Mutating an antibody Fv against a bacterial DUF4279 protein

The target, a bacterial DUF4279 domain-containing protein: MGTVSETSVGLRFFGDDLNPDEITIKLGCEATIGVQKGGTWLTAKGATKIARTGSWRRHTPRLSPGDLDRQIELLLSQMSDDLGIWNDLTSRFQADIFTGLFLKDQNEGISLSPLTLVAIGSRGLKLDLDIYSSERE

The starting Fv: VH: EVQLEESGPELVKPGASVKISCKASGYTFTSHSINWLRQKPGQGLEWIGWVLNGATNYNEKFKDKATLTADTSSSIVYMHLSSLTSDDNAVYFCTRFDLNQGLDYWGEGTLLTVSS VL: DILMTQTPLSLPVSLGDQASISCRSSQSLLVDDEILFLEWYLQKPGQSPTLLIYKASNRFSGVPDRFSGSGSGTDFTLKISRVEAEDLGVYYCFQSLNYPYTFGAGTKLEVK

This is the structural model for those sequences.
């Protein structure tokens, strides 16, 4: 059994009353995508997307071979470690660590350390796993 | 019209400190971070960090050199550079970061000369 | 850190020529399979940089359509279809996906 070929990790906050600037200021980390409800952003192809709710999202570069512990540590290390701030935000907004697992072979695996699991849980974050049996098209 | 007005050139002695300002106008000041960059003579651009209201983020290379602050009542961002040496000779730019478009508006640059 | 490598470092042209500048990132700048966190800037002699292209291929307001950007993942190209005198200067690619934010070393576009 081999390690998952490629992983992506992001932090996401959603809410109709979410102001991305509040999240940036409280966490000390700028979003990669931040928009209020009804706001817009552009894709690489120039398509306009309209936000159905407010969001603040921060991504990390994809990693091959995959390593969720490393990517989650990188992501959270760029932000406040004050659990009071985290619990305030995660009680007001929907929040998750969003992961993409891109499998090359039929049977690939990945592990999360106890330290990573505590870091996610202590912040009130969900872990969302989006698993692909082949490269995304 | 978005404008960023930097303070004028600085000539300082080694070991001194300097505080460079960037006055923003033409937009809601707290809606965008102000980023600072360094360009040494004849060289490229280096990212120093950003400030948004009371929050900051720094390039590790500059953590012990630069301190960024903002005065939201006056819409001015400050960069304090400490323990200056000739290695700090450069032009310093402030620029606004838009999440969709990037570094969309720039100050004219502040020339810092550290002479022995 | 994400390393940004530009080639060439110097690009002599005659006015009216097509110019092509390459930028390669050490890590993918693609997010959600659709968003490329790469920008191009022009610094004319004695001036501040100005934004040309964002999200790899979108021209900033006021940028002539002779400028075009393309790329995917780690390989990016800026093209100028017919170089004019006002296009001379140093071109920088830039990534804002991961801290520290980083620029390429620059490509100087100059007259032969």
């Amino acid at each position: 059994m081999g390690t998952v070929s490629e992983t992506s990790v992001g932090l996401r906050f959603f809410g109709d009353d979410l102001n991305p600037d509040e999240i940036t200021i409280k966490l000390g980390c700028e979003a990669t995508i931040g928009v209020q409800k009804g706001g817009t952003w552009l894709t690489a192809k120039g398509a306009t997307k309209i936000a159905r709710t407010g969001s603040w999202r921060r991504h990390t570069p994809r990693l091959s071979p995959g390593d969720l512990d490393r990517q989650i540590e990188l992501l959270l290390s760029q932000m406040s470690d004050d659990l009071g701030i985290w619990n305030d935000l995660t009680s007001r907004f929907q929040a998750d660590i969003f992961t993409g697992l891109f499998l090359k072979d039929q049977n690939e695996g990945i592990s999360l350390s106890p330290l990573t699991l505590v870091a996610i849980g202590s912040r009130g974050l969900k872990l969302d796993l989006d698993i692909y049996s082949s490269e995304r098209e | 019209e978005v404008q960023l007005e930097e303070s004028g050139p600085e000539l300082v002695k080694p070991g001194a400190s300097v505080k460079i300002s960037c006055k923003a106008s033409g937009y809601t000041f707290t809606s965008h971070s102000i980023n600072w960059l360094r360009q040494k003579p004849g060289q490229g651009l280096e990212w120093i960090g950003w400030v948004l209201n009371g929050a900051t983020n720094y390039n590790e290379k500059f953590k012990d050199k630069a301190t960024l602050t903002a005065d939201t009542s006056s819409s001015i961002v400050y960069m304090h550079l400490s323990s200056l040496t000739s290695d700090d000779n450069a032009v310093y730019f402030c620029t606004r970061f838009d999440l969709n478009q990037g570094l969309d508006y720039w100050g004219e640059g502040t020339l810092l000369t550290v002479s022995s | 850190d994400i390393l940004m490598t530009q080639t060439p470092l110097s690009l002599p042209v005659s006015l009216g020529d097509q110019a092509s500048i390459s930028c390669r990132s050490s890590q993918s700048l693609l997010v959600d399979d659709e968003i490329l966190f790469l920008e191009w800037y022009l610094q004319k002699p004695g001036q501040s940089p100005t934004l040309l292209i964002y999200k790899a291929s979108n021209r900033f307001s006021g940028v002539p359509d002779r400028f075009s950007g393309s790329g995917s993942g780690t390989d990016f190209t800026l093209k100028i279809s017919r170089v004019e005198a006002e296009d001379l200067g140093v071109y920088y690619c830039f990534q804002s996906l991961n801290y520290p934010y980083t620029f390429g070393a620059g490509t100087k576009l100059e007259v032969k």

Binder residues carry the prefix HC for the heavy chain or LC for the light chain, and are numbered sequentially along each chain rather than by an antibody scheme. Residues without a prefix belong to the target. Every structure and outcome here comes from computational prediction, with nothing measured in a lab.

The site spans helices, strands and loops. At the start, the heavy chain covers helical T24 and I25 and the loop from G28 to A31, with HC W50 lying across T24, G28, C29 and E30. Its CDR-H3 also reaches G34 and W41. The light chain covers strand residues T32, I33, L42 and R57 to H59, along with A44, P61 and helical Q78. Acidic side chains in CDR-L1 pair with K49, R57, R62 and R136. Each round mutates the best design so far, called the parent sequence, and is compared with it.

Round 1 makes HC T30N in CDR-H1, and predicted affinity is essentially unchanged. Threonine and asparagine both only graze D21. LC E34 picks up a contact with T43, but swapping small polar residues at the rim appears to matter little. The starting design remains the parent sequence.

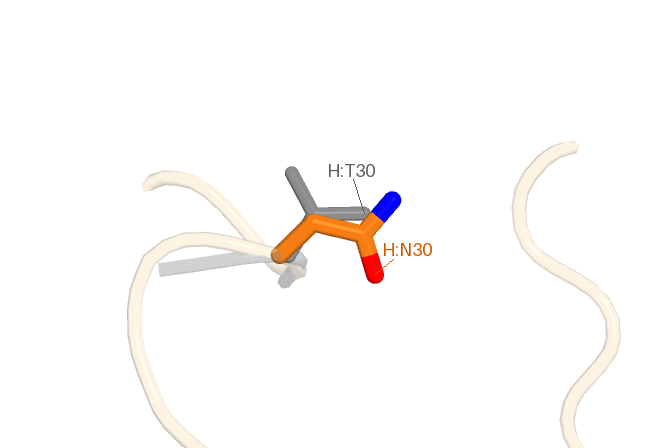
HC T30N, with no target residue near enough to draw; in the close-ups, old side chains are gray, new ones orange and target residues blue. Each close-up shows one of several predicted models, with close polar atoms joined by dashes; the description keeps to bonds found in a majority of the models.

Round 2 combines HC S33D with LC I35M, and the predicted effect is strongly negative. In the parent sequence, HC S33 hydrogen bonds to E30 and LC I35 rests against I33. The mutant cannot be placed on the target with confidence, so it has no new contacts to read. An aspartate facing E30 would plausibly be repelled, but the longer methionine could also disturb the fit. Neither mutation is kept.

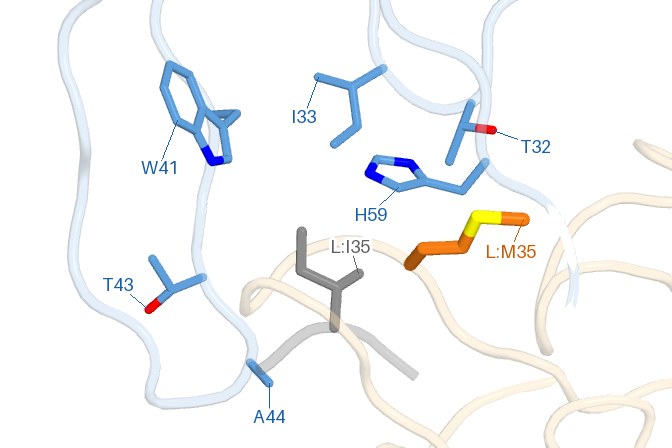
LC I35M with target residues T32, I33, W41, T43, A44 and H59.

In round 3, LC D33F in CDR-L1 ranks about level with the parent sequence. The aspartate forms salt bridges with R62 and R136, whereas phenylalanine leans against F102 and Y132. Aromatic packing may make up for the lost charge pairing, or neither may contribute much. The aspartate stays.

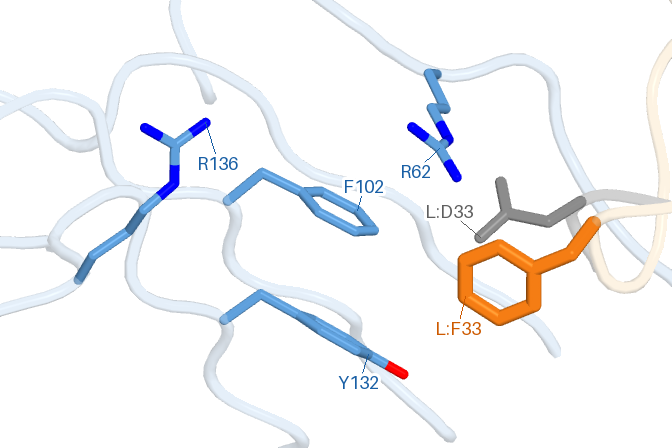
LC D33F with target residues R62, F102, Y132 and R136.

Round 4 tries LC A56G in CDR-L2, which is computed to be neutral. Neither residue makes a lasting contact with the target. LC E34 now touches T43 and LC N58 touches L42, without any evident benefit, and the parent sequence is unchanged.

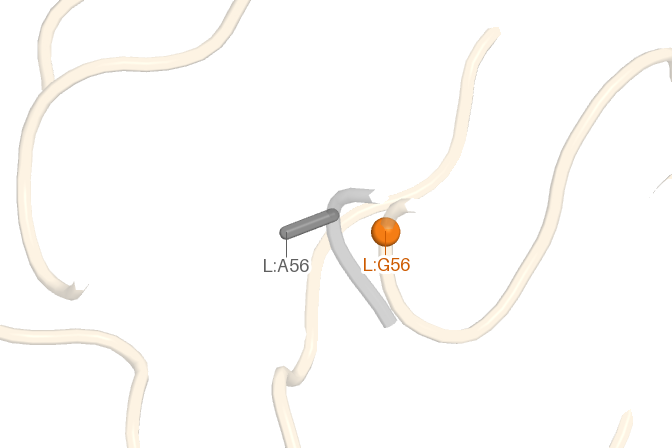
LC A56G, with no target residue near enough to draw.

Round 5 pairs HC N100E with LC F37R, and predicted affinity increases. In CDR-H3, the glutamate retains the asparagine's contact with W41 and adds a hydrogen bond to the L42 backbone. In CDR-L1, the arginine lies against T32 as the phenylalanine does, but also hydrogen bonds to the backbone of A31 and T32. Nearby, LC K55 gains a hydrogen bond to the L42 backbone, LC V31 meets T32 and LC L36 meets I33, while LC D32 loses its salt bridge with R57.

Long side chains with polar tips can pack along their stems while reaching exposed backbone groups, which may be why this pair suits the site. Their separate contributions are unknown, and both enter the parent sequence.

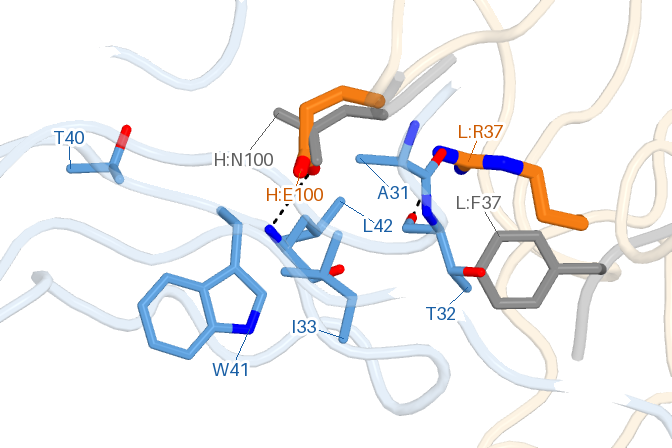
LC F37R and HC N100E with target residues A31, T32, I33, T40, W41 and L42.

Round 6 introduces HC L52K in CDR-H2, and the design ranks better. Leucine offers only nonpolar contact with the helix, at T24 and I25 in the starting model. Lysine reaches D21 and forms a salt bridge, so charge complementarity is a likely explanation. CDR-L1 also shifts: LC D32 hydrogen bonds to H59, and LC E34 recovers its original backbone hydrogen bond with A44 and salt bridge with K49, while some packing on T32, I33 and A44 is lost. HC K52 is carried forward.

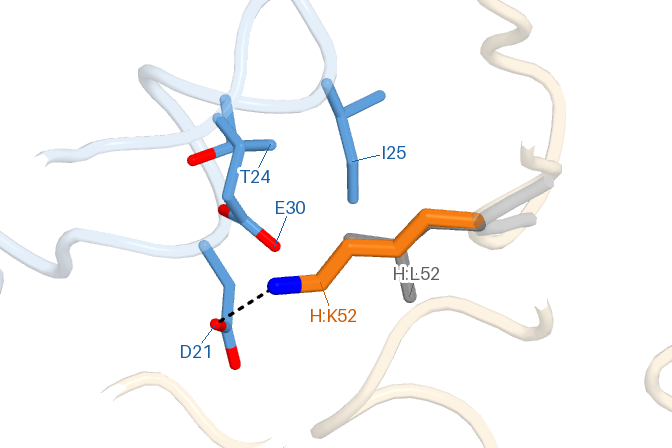
HC L52K with target residues D21, T24, I25 and E30.

Round 7 makes HC W50T and LC D32Y, a combination computed to be highly unfavorable. In the parent sequence, the tryptophan covers G28, C29 and E30, and the aspartate hydrogen bonds to H59. The mutant yields no reliable bound arrangement. Threonine is probably too small to replace a broad ring lying over a loop, though tyrosine may also crowd the area around H59. Both mutations are dropped.

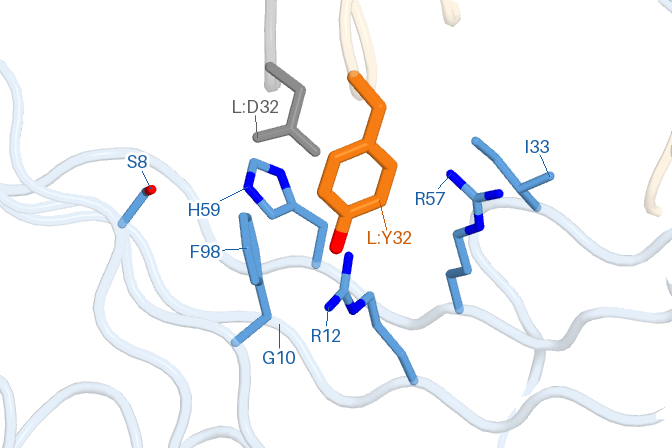
LC D32Y with target residues S8, G10, R12, I33, R57, H59 and F98.

In round 8, LC D32N leaves predicted affinity about where it is. Asparagine has nearly the shape of aspartate and preserves the hydrogen bond to H59, suggesting that the negative charge is dispensable here. The parent sequence keeps its aspartate.

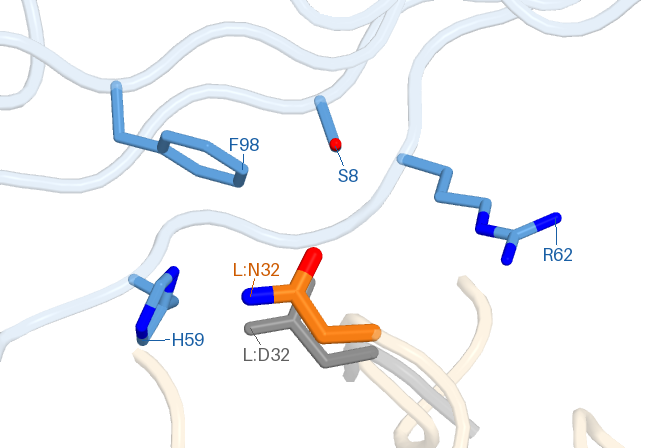
LC D32N with target residues S8, H59, R62 and F98.

Round 9 places LC D32S at the same position, and the predicted effect is neutral. The shorter serine only brushes H59, so even the hydrogen bond seems optional. Losing that bond is therefore unlikely to explain round 7, which leaves the missing tryptophan, the added bulk of tyrosine, or both. Serine is not adopted.

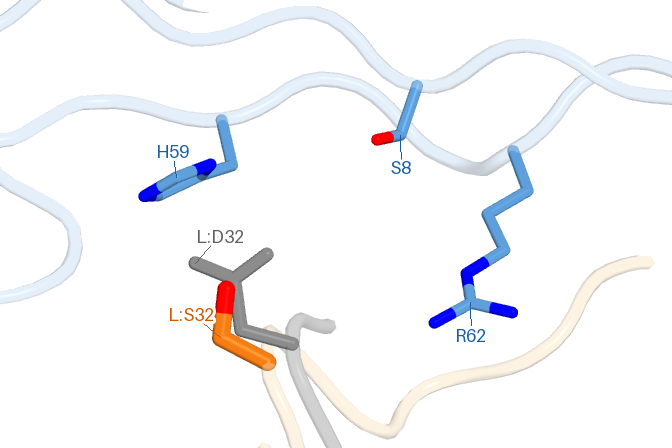
LC D32S with target residues S8, H59 and R62.

Round 10 tests HC S31V in CDR-H1, and the ranking hardly moves. Serine and valine both sit at the fringe of contact with D21. Like its neighbor HC T30, this residue seems too peripheral for a modest change to register, and the serine remains.

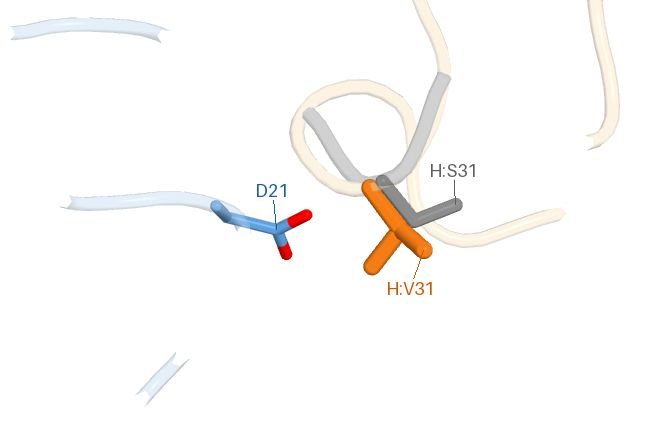
HC S31V with target residue D21.

Round 11 joins HC T56Y with LC V31H, and predicted affinity is much lower. In CDR-H2, tyrosine makes no more than the threonine's glancing contact with G28. In CDR-L1, valine sits against H59, but histidine finds no stable partner, and the salt bridge between LC E34 and K49 disappears. The lost contacts point toward a poorer fit of CDR-L1, although the tyrosine cannot be ruled out as a cause. The parent sequence stands.

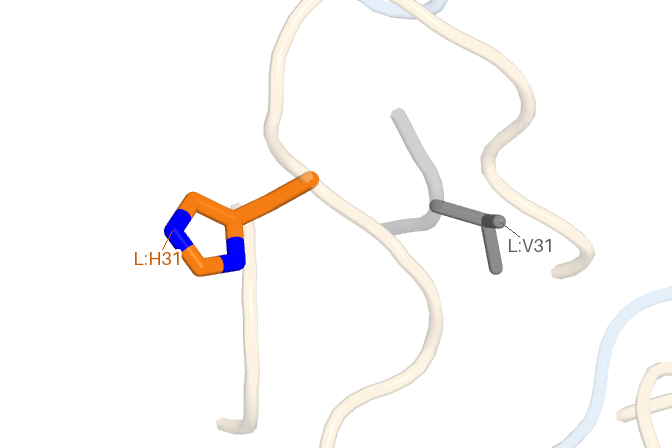
LC V31H, with the old binder laid onto the new pose and no target residue near enough to draw.

Round 12 changes CDR-H3 with HC F97N and HC E100W, and predicted affinity decreases. Asparagine replaces the phenylalanine's packing against E30 with a hydrogen bond, and HC S33 and HC W50 also gain hydrogen bonds to E30. The new tryptophan contacts W41 and L42 but gives up the glutamate's bond to the L42 backbone. LC V31 gains contact with T32, while HC L99 leaves G34, LC I35 leaves T32, and the salt bridge from LC E34 to K49 breaks.

Hydrogen bonds to a surface carboxylate compete with water, so the new ones may be worth less than what is lost. The cost cannot be assigned to either mutation, and neither is retained.

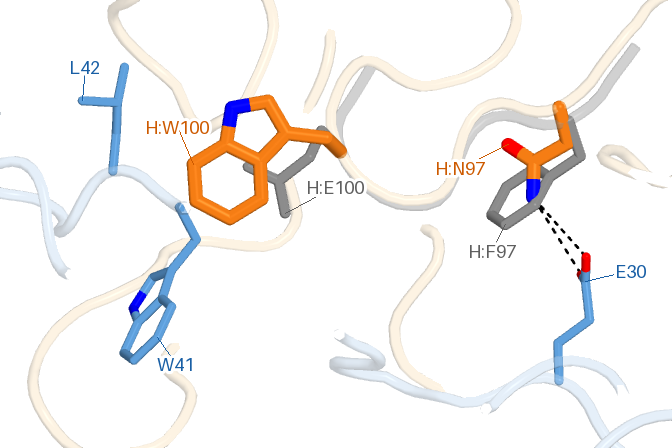
HC E100W and HC F97N with target residues E30, W41 and L42.

Round 13 makes LC N98Y in CDR-L3, and the predicted effect is positive. Asparagine touches P61 and hydrogen bonds to Q78. Tyrosine forgoes that bond and stretches along H59, T60 and P61, while LC I35 gains contact with W41 and LC L97 with T32. Aromatic rings often pack well against proline, and the broader contact probably outweighs the lost bond. LC Y98 joins the parent sequence.

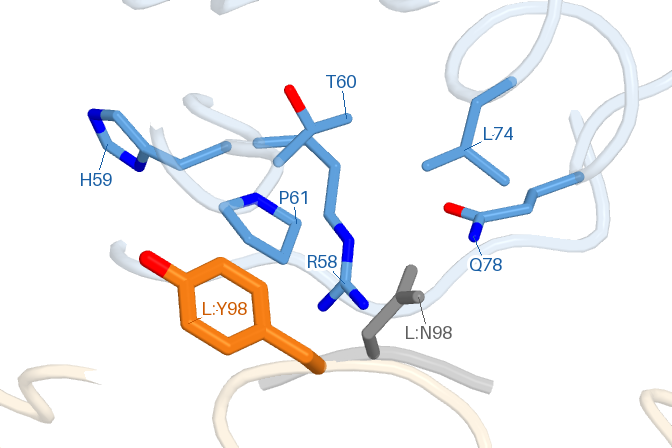
LC N98Y with target residues R58, H59, T60, P61, L74 and Q78.

Round 14 applies HC K52L, restoring the original residue, and the design ranks worse. Lysine contacts both D21 and I25 and forms a salt bridge with D21, whereas leucine keeps only I25. LC I35 also loses touch with T32. Together with round 6, this shows lysine favored over leucine in two backgrounds, supporting the inference that pairing with D21 helps. The lysine stays.

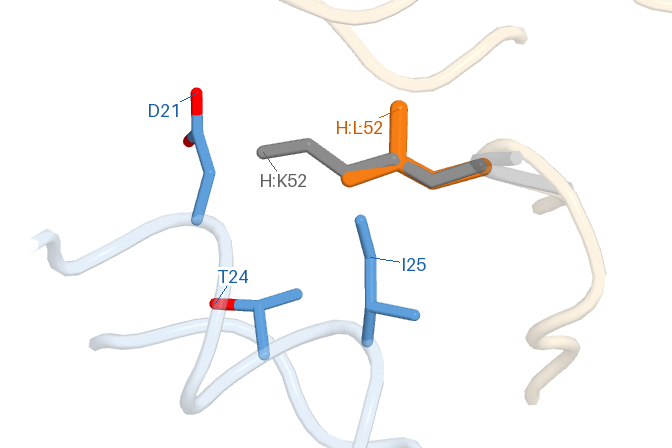
HC K52L with target residues D21, T24 and I25.

The best design overall comes from round 13 and carries HC L52K, HC N100E, LC F37R and LC N98Y. It ranks far better than the start, and its interface is predicted with confidence.

Its sequence: VH: EVQLEESGPELVKPGASVKISCKASGYTFTSHSINWLRQKPGQGLEWIGWVKNGATNYNEKFKDKATLTADTSSSIVYMHLSSLTSDDNAVYFCTRFDLEQGLDYWGEGTLLTVSS VL: DILMTQTPLSLPVSLGDQASISCRSSQSLLVDDEILRLEWYLQKPGQSPTLLIYKASNRFSGVPDRFSGSGSGTDFTLKISRVEAEDLGVYYCFQSLYYPYTFGAGTKLEVK

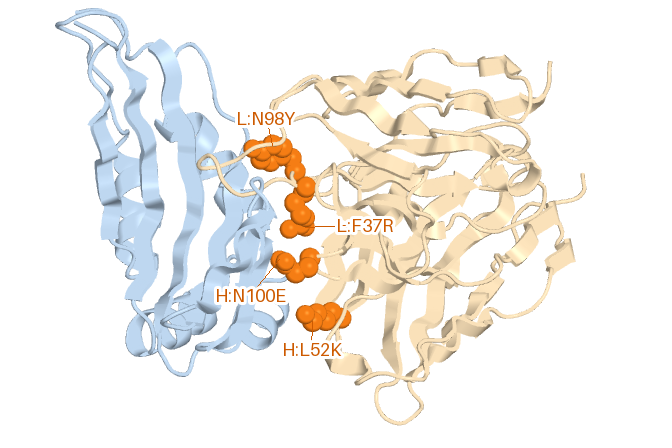
The whole final complex, with the target pale blue, the binder pale orange and side chains that differ from the start shown as orange spheres.

For this target, the predictions favor a long, positively charged side chain at HC 52, facing D21, and an aromatic ring at LC 98, along H59 to P61. Each is supported by a single mutation. They also favor glutamate at HC 100 and arginine at LC 37, which reach the backbone of L42 and T32, though these are supported only as a pair.

Around them, the modelled interface rests on aromatic HC W50, HC F97 and LC Y99 at the loop around E30, nonpolar LC V31 and LC I35 against the strands, and acidic LC E34 beside K49. HC 30, HC 31, LC 32, LC 33 and LC 56 accept certain substitutions with no predicted gain. Changes to avoid, with the caution that each is tested only alongside another, include an acid at HC 33 next to E30, small residues in place of HC W50 or HC F97, and bulky rings at LC 31, LC 32 or HC 100.